Target, maltose O-acetyltransferase from Eubacteriales (possibly one domain of it): MKLQNKIWHVGWIIKKFFYKLIYGNKIDIPQSVTFRSGFKVLLEENANIVIGERVFFNNGCSMTAMNRITIGKNSIFGENVKIYDHNHVFKKIPMAIAEQGFKIGTVSIGDNCWIGSNVILLKGANIGNNCVVAAGSIVDYDVPDNCILKRNGKIEKIVVDD
Binder, starting design of 89 residues: SDESEEVAEQFRDRLDEMVKNGELSPESAELLFEKFQEAKKALENGDFEELAKLQLAVNKVLAKEPISLESREELFSLMFEMQDILEAQ

Predicted structure:
């Protein structure tokens, strides 16, 4: 039990140190942030990623920032969540798609959000506080505070009243 | 499903271990398991609202109980596993 806890702590420390070494002040990952296997970030030259306290990333989560990604405290992410603050056309994979460049923006996720597995967040995604995003959603729009984004794309207000 | 019931048992076992380790009061463990079961039942019917209530309950407990990073990570992992199993049905 204690050995397992030490292994996890060391792994989190090493990976955070590695990203700080590579990216410097462009990334901020607090000590209270935890992640499972496959956590991956890539920052372009002028990009910035800020992650709040006590955020959790499940297996296979990744972020690629060309401008700015922000994540509020206590937000939790399911498996294989992908976050891109830019758009690339992914309908088919001809060489022409790779030549078109990117439309760059921001992605922000508020505090206390539950982001389901296999969610893709793209530029323009602005998820408020206390939201639930259904697994498999592709989001490039606003989800107001205290809302559920359902699998069918509908946004419903929730009462989070404790 | 049998898989979601196994996850529920793992969640209960983790909470029991946390109580034994002094990370969690028995009252908080009972609340979290109740909320987990409510979220599980709601998800079986396609209702996501109870996930928000479960997460809120966990965050409130985390704010006042001496829960380790490892235990917190494991609780979140089991919560997502429950969701993944039920949404794959």

The target is an enzyme that transfers an acetyl group from acetyl-CoA to maltose. The binder is a small helical protein that met it mainly through helices 3 and 4. On helix 4, binder residues L69, E70 and E73 faced target residues N5, H9, W12, T34 and R36, and F76 and F80 packed against F56 and I76. On helix 3, F48, E49 and A52 lay along V132, A134, I148 and I158, while Q55 sat near N74, C113 and W114. At the end of helix 4, Q83, D84 and E87 reached W114, S117 and R151.

Every structure, and every effect on binding, was computed by a structure prediction model that rated the interface; nothing was measured. Each design was compared with the running best, which at first was the starting design.

## F76I + E87V

This design changed two residues of helix 4. Quick pass on F76I + E87V: predicted to hurt binding, by a plain margin, so the running best stayed as it was. F76 had packed on F56 and I76 of the target, and I76 of the binder kept both contacts with a smaller, non-aromatic side chain. E87 had formed a salt bridge with R151, whereas V87 touched nothing steadily. Loss of that charge pairing is a likely contributor, but the pose also shifted, so the two edits cannot be separated.

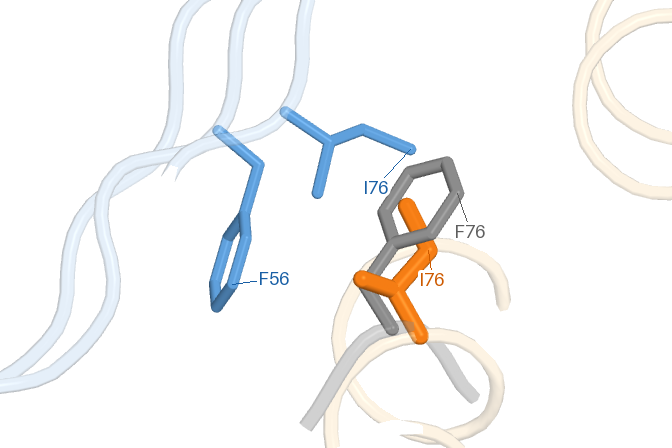
F76I in close-up, with the old side chain in gray, the new one in orange and target residues F56 and I76 in blue. The close-ups each come from a single predicted structure, whose polar contacts are dashed; the text goes by what most predictions agree on, which may be fewer bonds.

## M79F + Q83E

Both edits fell on helix 4, where M79 and Q83 met W114 of the target. For the M79F + Q83E variant, binding to the target probably deteriorates, and by a large margin; it was not carried forward. M79 had packed on W114, and Q83 had both packed on it and hydrogen-bonded to it. Neither new side chain could be placed reliably. Q83E exchanged a neutral amide for a negative charge, which may have been costly beside a large aromatic ring, though M79F could equally be at fault.

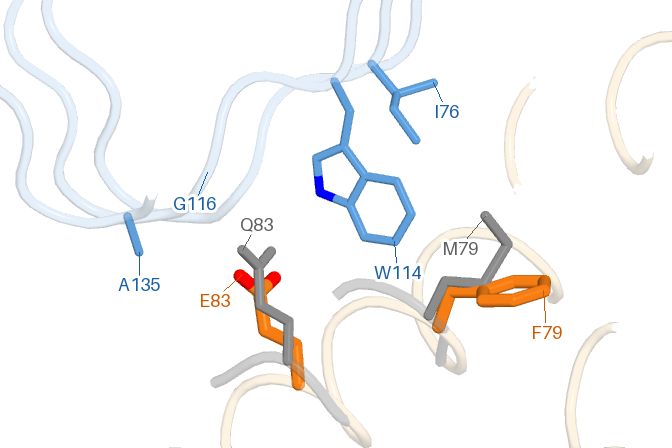
M79F and Q83E in close-up, with target residues I76, W114, G116 and A135.

## E87D

This single edit, near the end of helix 4, shortened an acidic side chain. E87D is likely, relative to the running best, beneficial for binding the target, and it became the new running best. E87 had formed a salt bridge with R151, and D87 formed one too. The acid was therefore kept, but the contacts do not show why the shorter one was favored; a few contacts made by L54, L56 and F80 were even lost.

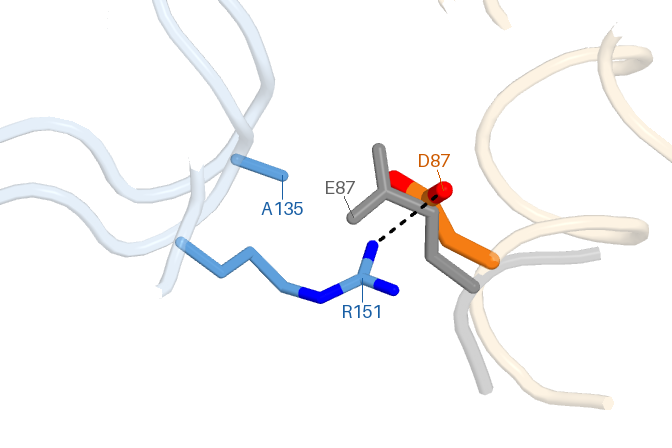
E87D in close-up, with target residues A135 and R151.

## L69A + E70Q + Q83L

Three helix 4 residues changed together. L69A + E70Q + Q83L vs. the running best: predicted to be far weaker, and the edits were dropped. L69 had packed on W12, S32 and T34, but A69 reached only W12. E70 had packed on N5, H9 and W12 and hydrogen-bonded to H9; Q70 packed on N5 and W8 without that bond. L83 still packed on W114 but could not replace the hydrogen bond of Q83. The smaller A69 probably left space unfilled, but no single edit can be blamed.

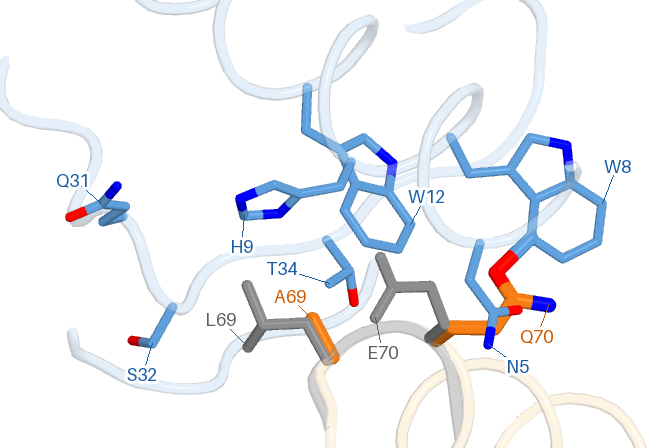
L69A and E70Q in close-up, with target residues N5, W8, H9, W12, Q31, S32 and T34.

## Q55D

This edit stood alone, in the middle of helix 3. Quick pass on Q55D: expected to hurt binding badly, so Q55 stayed in the running best. The Q55 side chain had hydrogen-bonded to the backbone of N74 and C113 while packing on I76, N112 and W114. D55 had no reliably predicted placement. Aspartate is shorter and negatively charged, so it probably could not take over both the reach and the neutral polar character of glutamine.

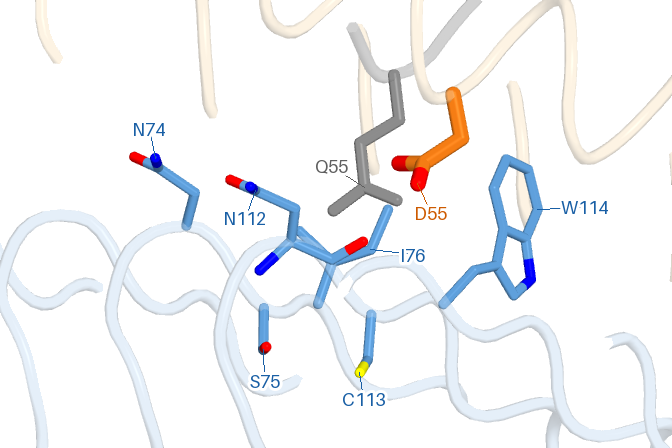
Q55D in close-up, with target residues N74, S75, I76, N112, C113 and W114.

## E49M + L54Y

Both edits lay on helix 3. For the E49M + L54Y variant, binding to the target probably deteriorates, again by a large margin, and the running best was retained. E49 had packed on I158, and its side chain had hydrogen-bonded to the backbone of V159. M49 packed on I148 and I158 but, lacking a suitable polar group, lost the bond. L54 had made only marginal contact with W114, and Y54 did no more. The lost bond may have mattered, yet it hardly accounts for so large a drop.

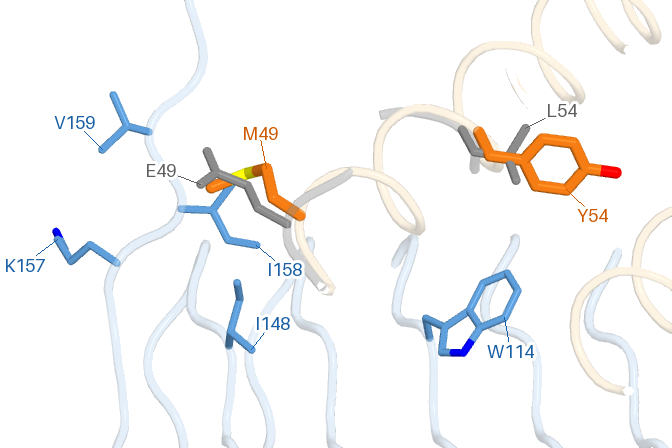
E49M and L54Y in close-up, with target residues W114, I148, K157, I158 and V159.

## E17L + R72K + E73A

This design combined an edit on helix 1 with two on helix 4. E17L + R72K + E73A is likely, relative to the running best, detrimental to binding the target, by a plain margin, and was set aside. E17 had lain at the margin near K2, and L17 had no steady contact. R72 had packed on R54; K72 packed on T34 instead, and its side chain kept the hydrogen bond to the backbone of S32. E73 had paired with R36 and packed on W12, T34, R36 and F56. A73 kept W12 and F56, while its backbone hydrogen-bonded to R36. The binder's E74 took up a salt bridge with R36, so the cause remained unclear.

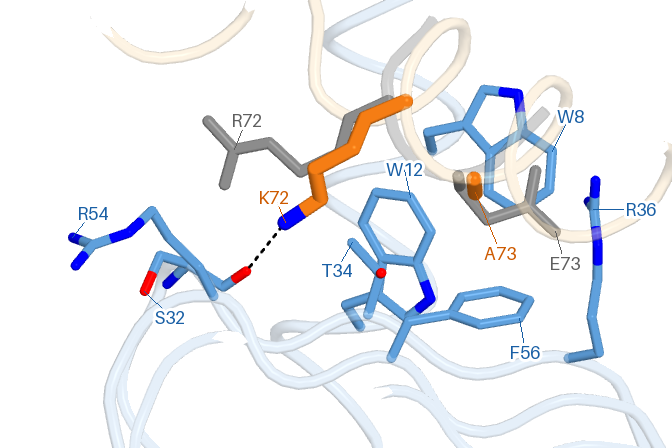
R72K and E73A in close-up, with target residues W8, W12, S32, T34, R36, R54 and F56.

## L51M + F80Y

One edit lay on helix 3 and one on helix 4. L51M + F80Y vs. the running best: predicted to be weaker, so neither edit was kept. M51 packed on W114 as L51 had. F80 had packed on F56, I76, F77, G78 and W114; Y80 kept all five and added side-chain hydrogen bonds to the backbone of I76, F77, G78 and I115. On contacts alone this looked like a gain, so they do not explain the result. One possibility is that a polar hydroxyl was costly to bury there.

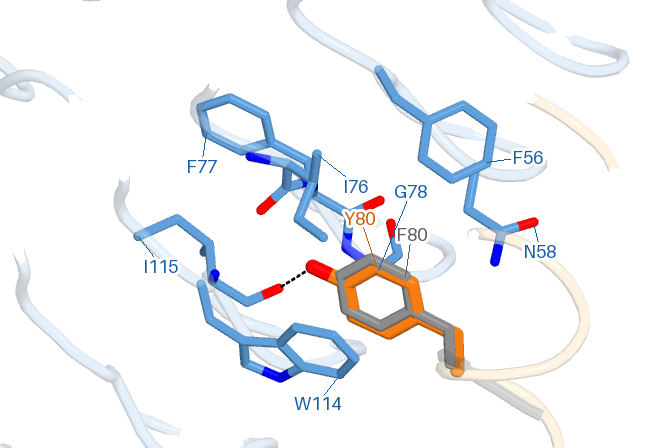
F80Y in close-up, with target residues F56, N58, I76, F77, G78, W114 and I115.

## Q55R + E70F + D84E

This design changed one residue of helix 3 and two of helix 4. Quick pass on Q55R + E70F + D84E: modelled as hurting binding severely, and the running best was unchanged. Q55 had bonded to the backbone of N74 and C113, but R55 only packed on W114. E70 had hydrogen-bonded to H9; F70 lost that bond and packed on Q4, N5 and W8. E84, like D84 before it, bonded to S117 and stayed close to the like-charged E79. The lost polar contacts at 55 and 70 probably contributed, in proportions that cannot be told.

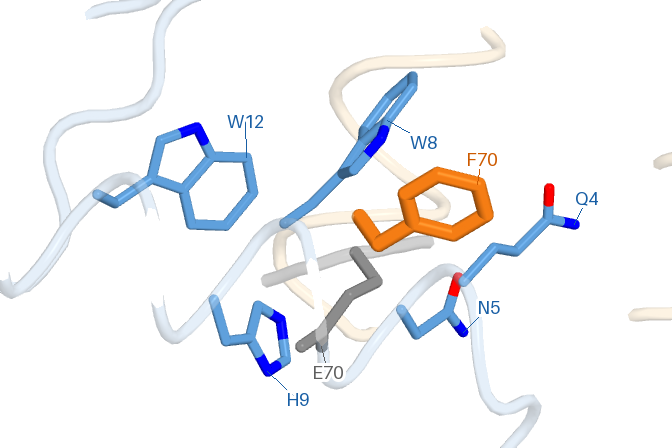
E70F in close-up, with target residues Q4, N5, W8, H9 and W12.

## E73A + D84N

Both edits removed a negative charge from helix 4. For the E73A + D84N variant, binding to the target probably improves, by a plain margin, and both edits entered the running best. E73 had formed a salt bridge with R36 and packed on W12, T34, R36 and F56; A73 kept only W12 and F56. D84 had bonded to S117 while lying close to the like-charged E79. N84 kept the bond without the charge, and relief of that repulsion may have helped. The share of each edit is unknown.

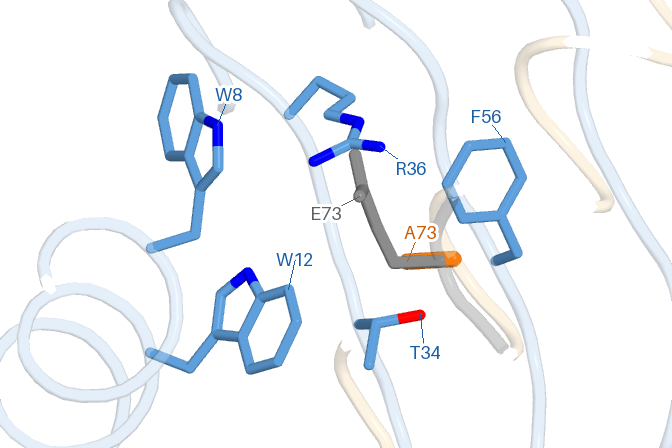
E73A in close-up, with target residues W8, W12, T34, R36 and F56.

## F48Y + E49Q + Q55H

Three helix 3 residues changed at once. F48Y + E49Q + Q55H is likely, relative to the running best, beneficial for binding the target, and all three edits were carried forward. F48 had packed on I148; Y48 also packed on A134 and hydrogen-bonded to R151. Q49 kept the contacts of E49 with I158 and V159, and added I148 and hydrogen bonds to E156 and the backbone of K157. H55 kept a side-chain bond to the backbone of N74, lost the one to C113, and packed on I76, N112, C113 and W114. The added polar contacts may explain the gain, but it belongs to the set.

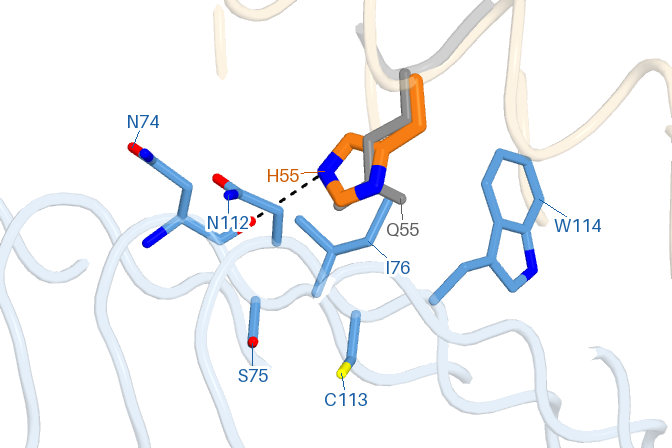
Q55H in close-up, with target residues N74, S75, I76, N112, C113 and W114.

## Y48L + Q49E

This design revisited two of those positions, leaving H55 in place. Y48L + Q49E vs. the running best: predicted to be equivalent, and the running best was kept. L48 lost the bond to R151 but packed on V132, A134 and I148. E49 lost its bonds to E156 and the backbone of K157, keeping the one to V159. Extra apolar packing may have offset the lost polar contacts. Y48 and Q49 thus seemed dispensable as a pair, which hints, without proving it, that Q55H mattered in the previous gain.

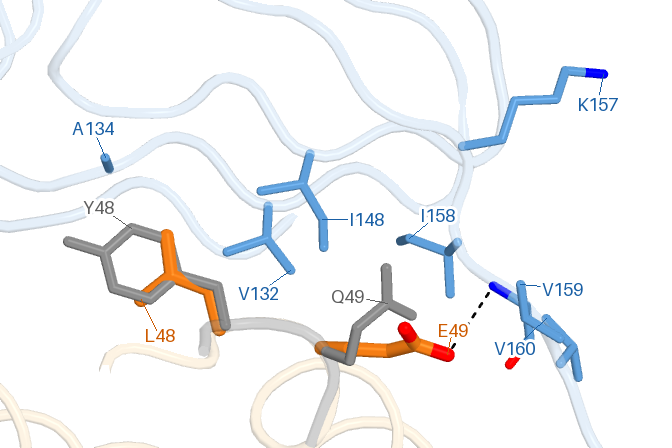
Y48L and Q49E in close-up, with target residues V132, A134, I148, K157, I158, V159 and V160.

## A73S

This single edit put a small hydroxyl on helix 4. Quick pass on A73S: seems binding-neutral by prediction, so A73 stayed. A73 had packed on W12 and F56; S73 kept F56, lost W12 and hydrogen-bonded to T34. The new bond probably made up for the lost packing.

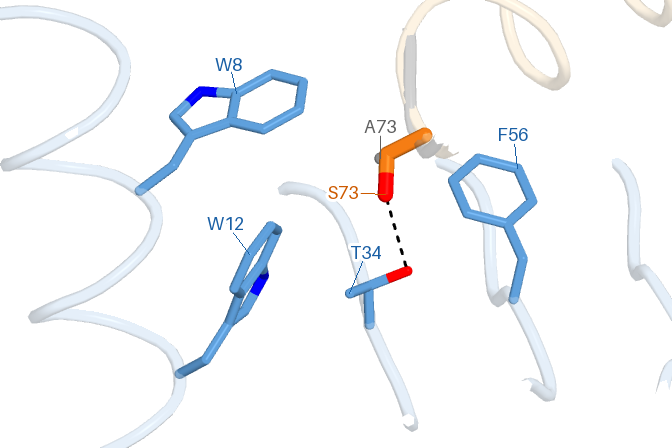
A73S in close-up, with target residues W8, W12, T34 and F56.

## Q49E + L51M + F80Q

Two edits fell on helix 3 and one on helix 4. For the Q49E + L51M + F80Q variant, binding to the target probably deteriorates, by a plain margin, and the running best stood. E49 packed only on I158, and M51 kept W114 while adding V132. F80 had packed on F56, I76, F77, G78 and W114. Q80 packed on G78 alone, though it hydrogen-bonded to W114 and S117, and Q83 lost its contacts with W114. Replacing an aromatic ring with a polar chain in an apolar pocket is the likeliest cause, but not an isolated one.

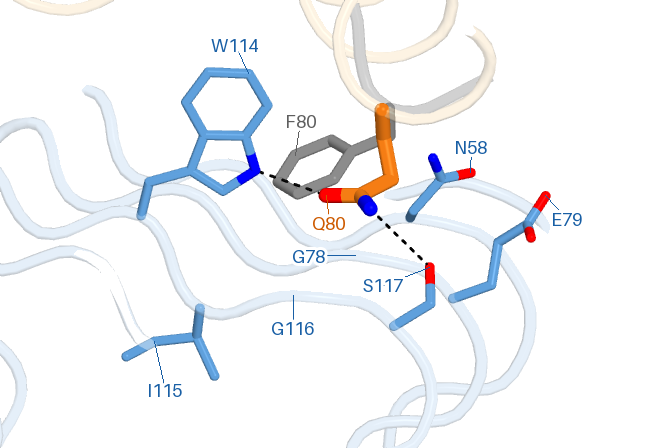
F80Q in close-up, with target residues N58, G78, E79, W114, I115, G116 and S117.

## E17W + N59H + R72T

The edits were spread over helices 1, 3 and 4. E17W + N59H + R72T is likely, relative to the running best, neutral for binding the target, and was not adopted. W17 packed on K2, which E17 had scarcely reached. H59 kept the packing of N59 on N74 and added hydrogen bonds to it. R72 had packed on R54 despite their like charges, whereas T72 made no steady contact. Small gains and losses may have cancelled.

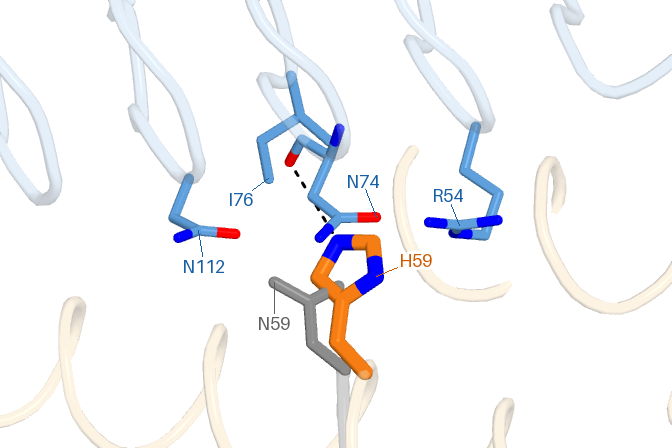
N59H in close-up, with target residues R54, N74, I76 and N112.

## A52M + F76Y

This design enlarged one side chain on helix 3 and added a hydroxyl on helix 4. A52M + F76Y vs. the running best: predicted to be equivalent, so the running best remained. A52 had packed on I158; M52 also reached N130, C131 and V132. Y76 packed on F56 and I76 just as F76 had. The extra contacts of the longer M52 brought no predicted gain, and the contacts do not say why.

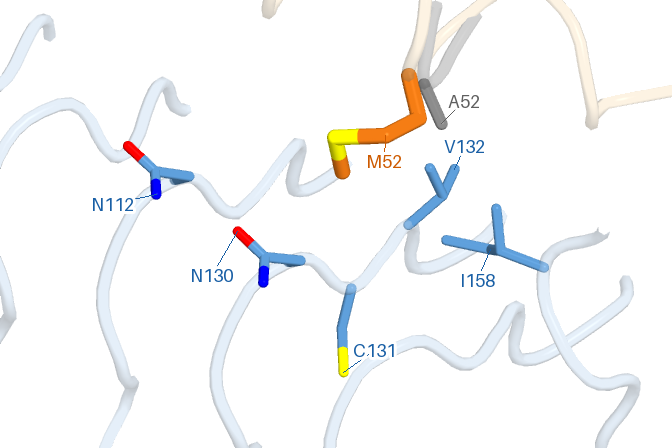
A52M in close-up, with target residues N112, N130, C131, V132 and I158.

## A52V

Position 52 was edited alone here, with a modest increase in size. Quick pass on A52V: seems binding-neutral in the model, and A52 was retained. V52 packed on I158, as A52 had. With the main contact unchanged, a neutral outcome is unsurprising.

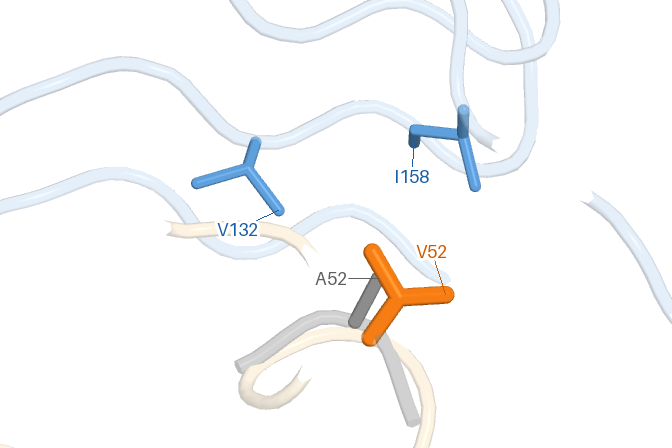
A52V in close-up, with target residues V132 and I158.

## The resulting design and what the target wants

The overall best was the running best after F48Y + E49Q + Q55H, which also carried E87D, E73A and D84N. It was predicted to bind far better than the starting design, through a confidently modelled interface.

Final design: SDESEEVAEQFRDRLDEMVKNGELSPESAELLFEKFQEAKKALENGDYQELAKLHLAVNKVLAKEPISLESRAELFSLMFEMQNILDAQ

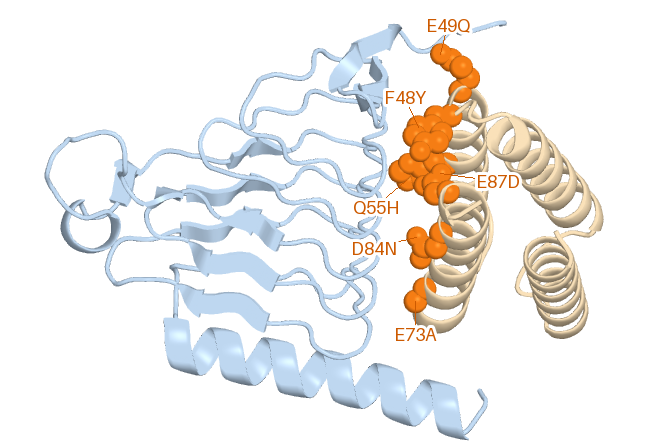
The whole final complex, with the target in pale blue, the binder in pale orange and the side chains that differ from the start as orange spheres.

The predictions favor a binder that fills the apolar surface around F56, I76 and W114 and places a few well-matched polar groups around it. Position 80 wants phenylalanine: tyrosine and glutamine both appeared in weaker designs, each beside L51M. Position 76 seems to want an aromatic ring, since tyrosine was tolerated and isoleucine came with a loss. Position 83 is best left as glutamine, which packs on and bonds to W114; glutamate and leucine both came in much weaker sets.

Position 55 needs a neutral polar side chain that reaches the backbone of N74. Glutamine and histidine served, aspartate alone was strongly unfavorable, and arginine came in a poor set. Position 87 wants an acid facing R151, preferably aspartate. Position 84 favors asparagine, which bonds to S117 without setting a negative charge beside E79, although its benefit was seen only together with E73A.

L69 and E70 are best kept, as the sets that changed them fared much worse. Position 73 accepts alanine or serine, so a salt bridge with R36 is not essential there. Position 52 tolerates alanine, valine and probably methionine, and offers little to gain. Positions 48 and 49 accept either Y48 with Q49 or L48 with E49, but methionine at 49 came in a much weaker pair. What to avoid, above all, is a misplaced charge near N74 or W114, or a polar chain in place of F80.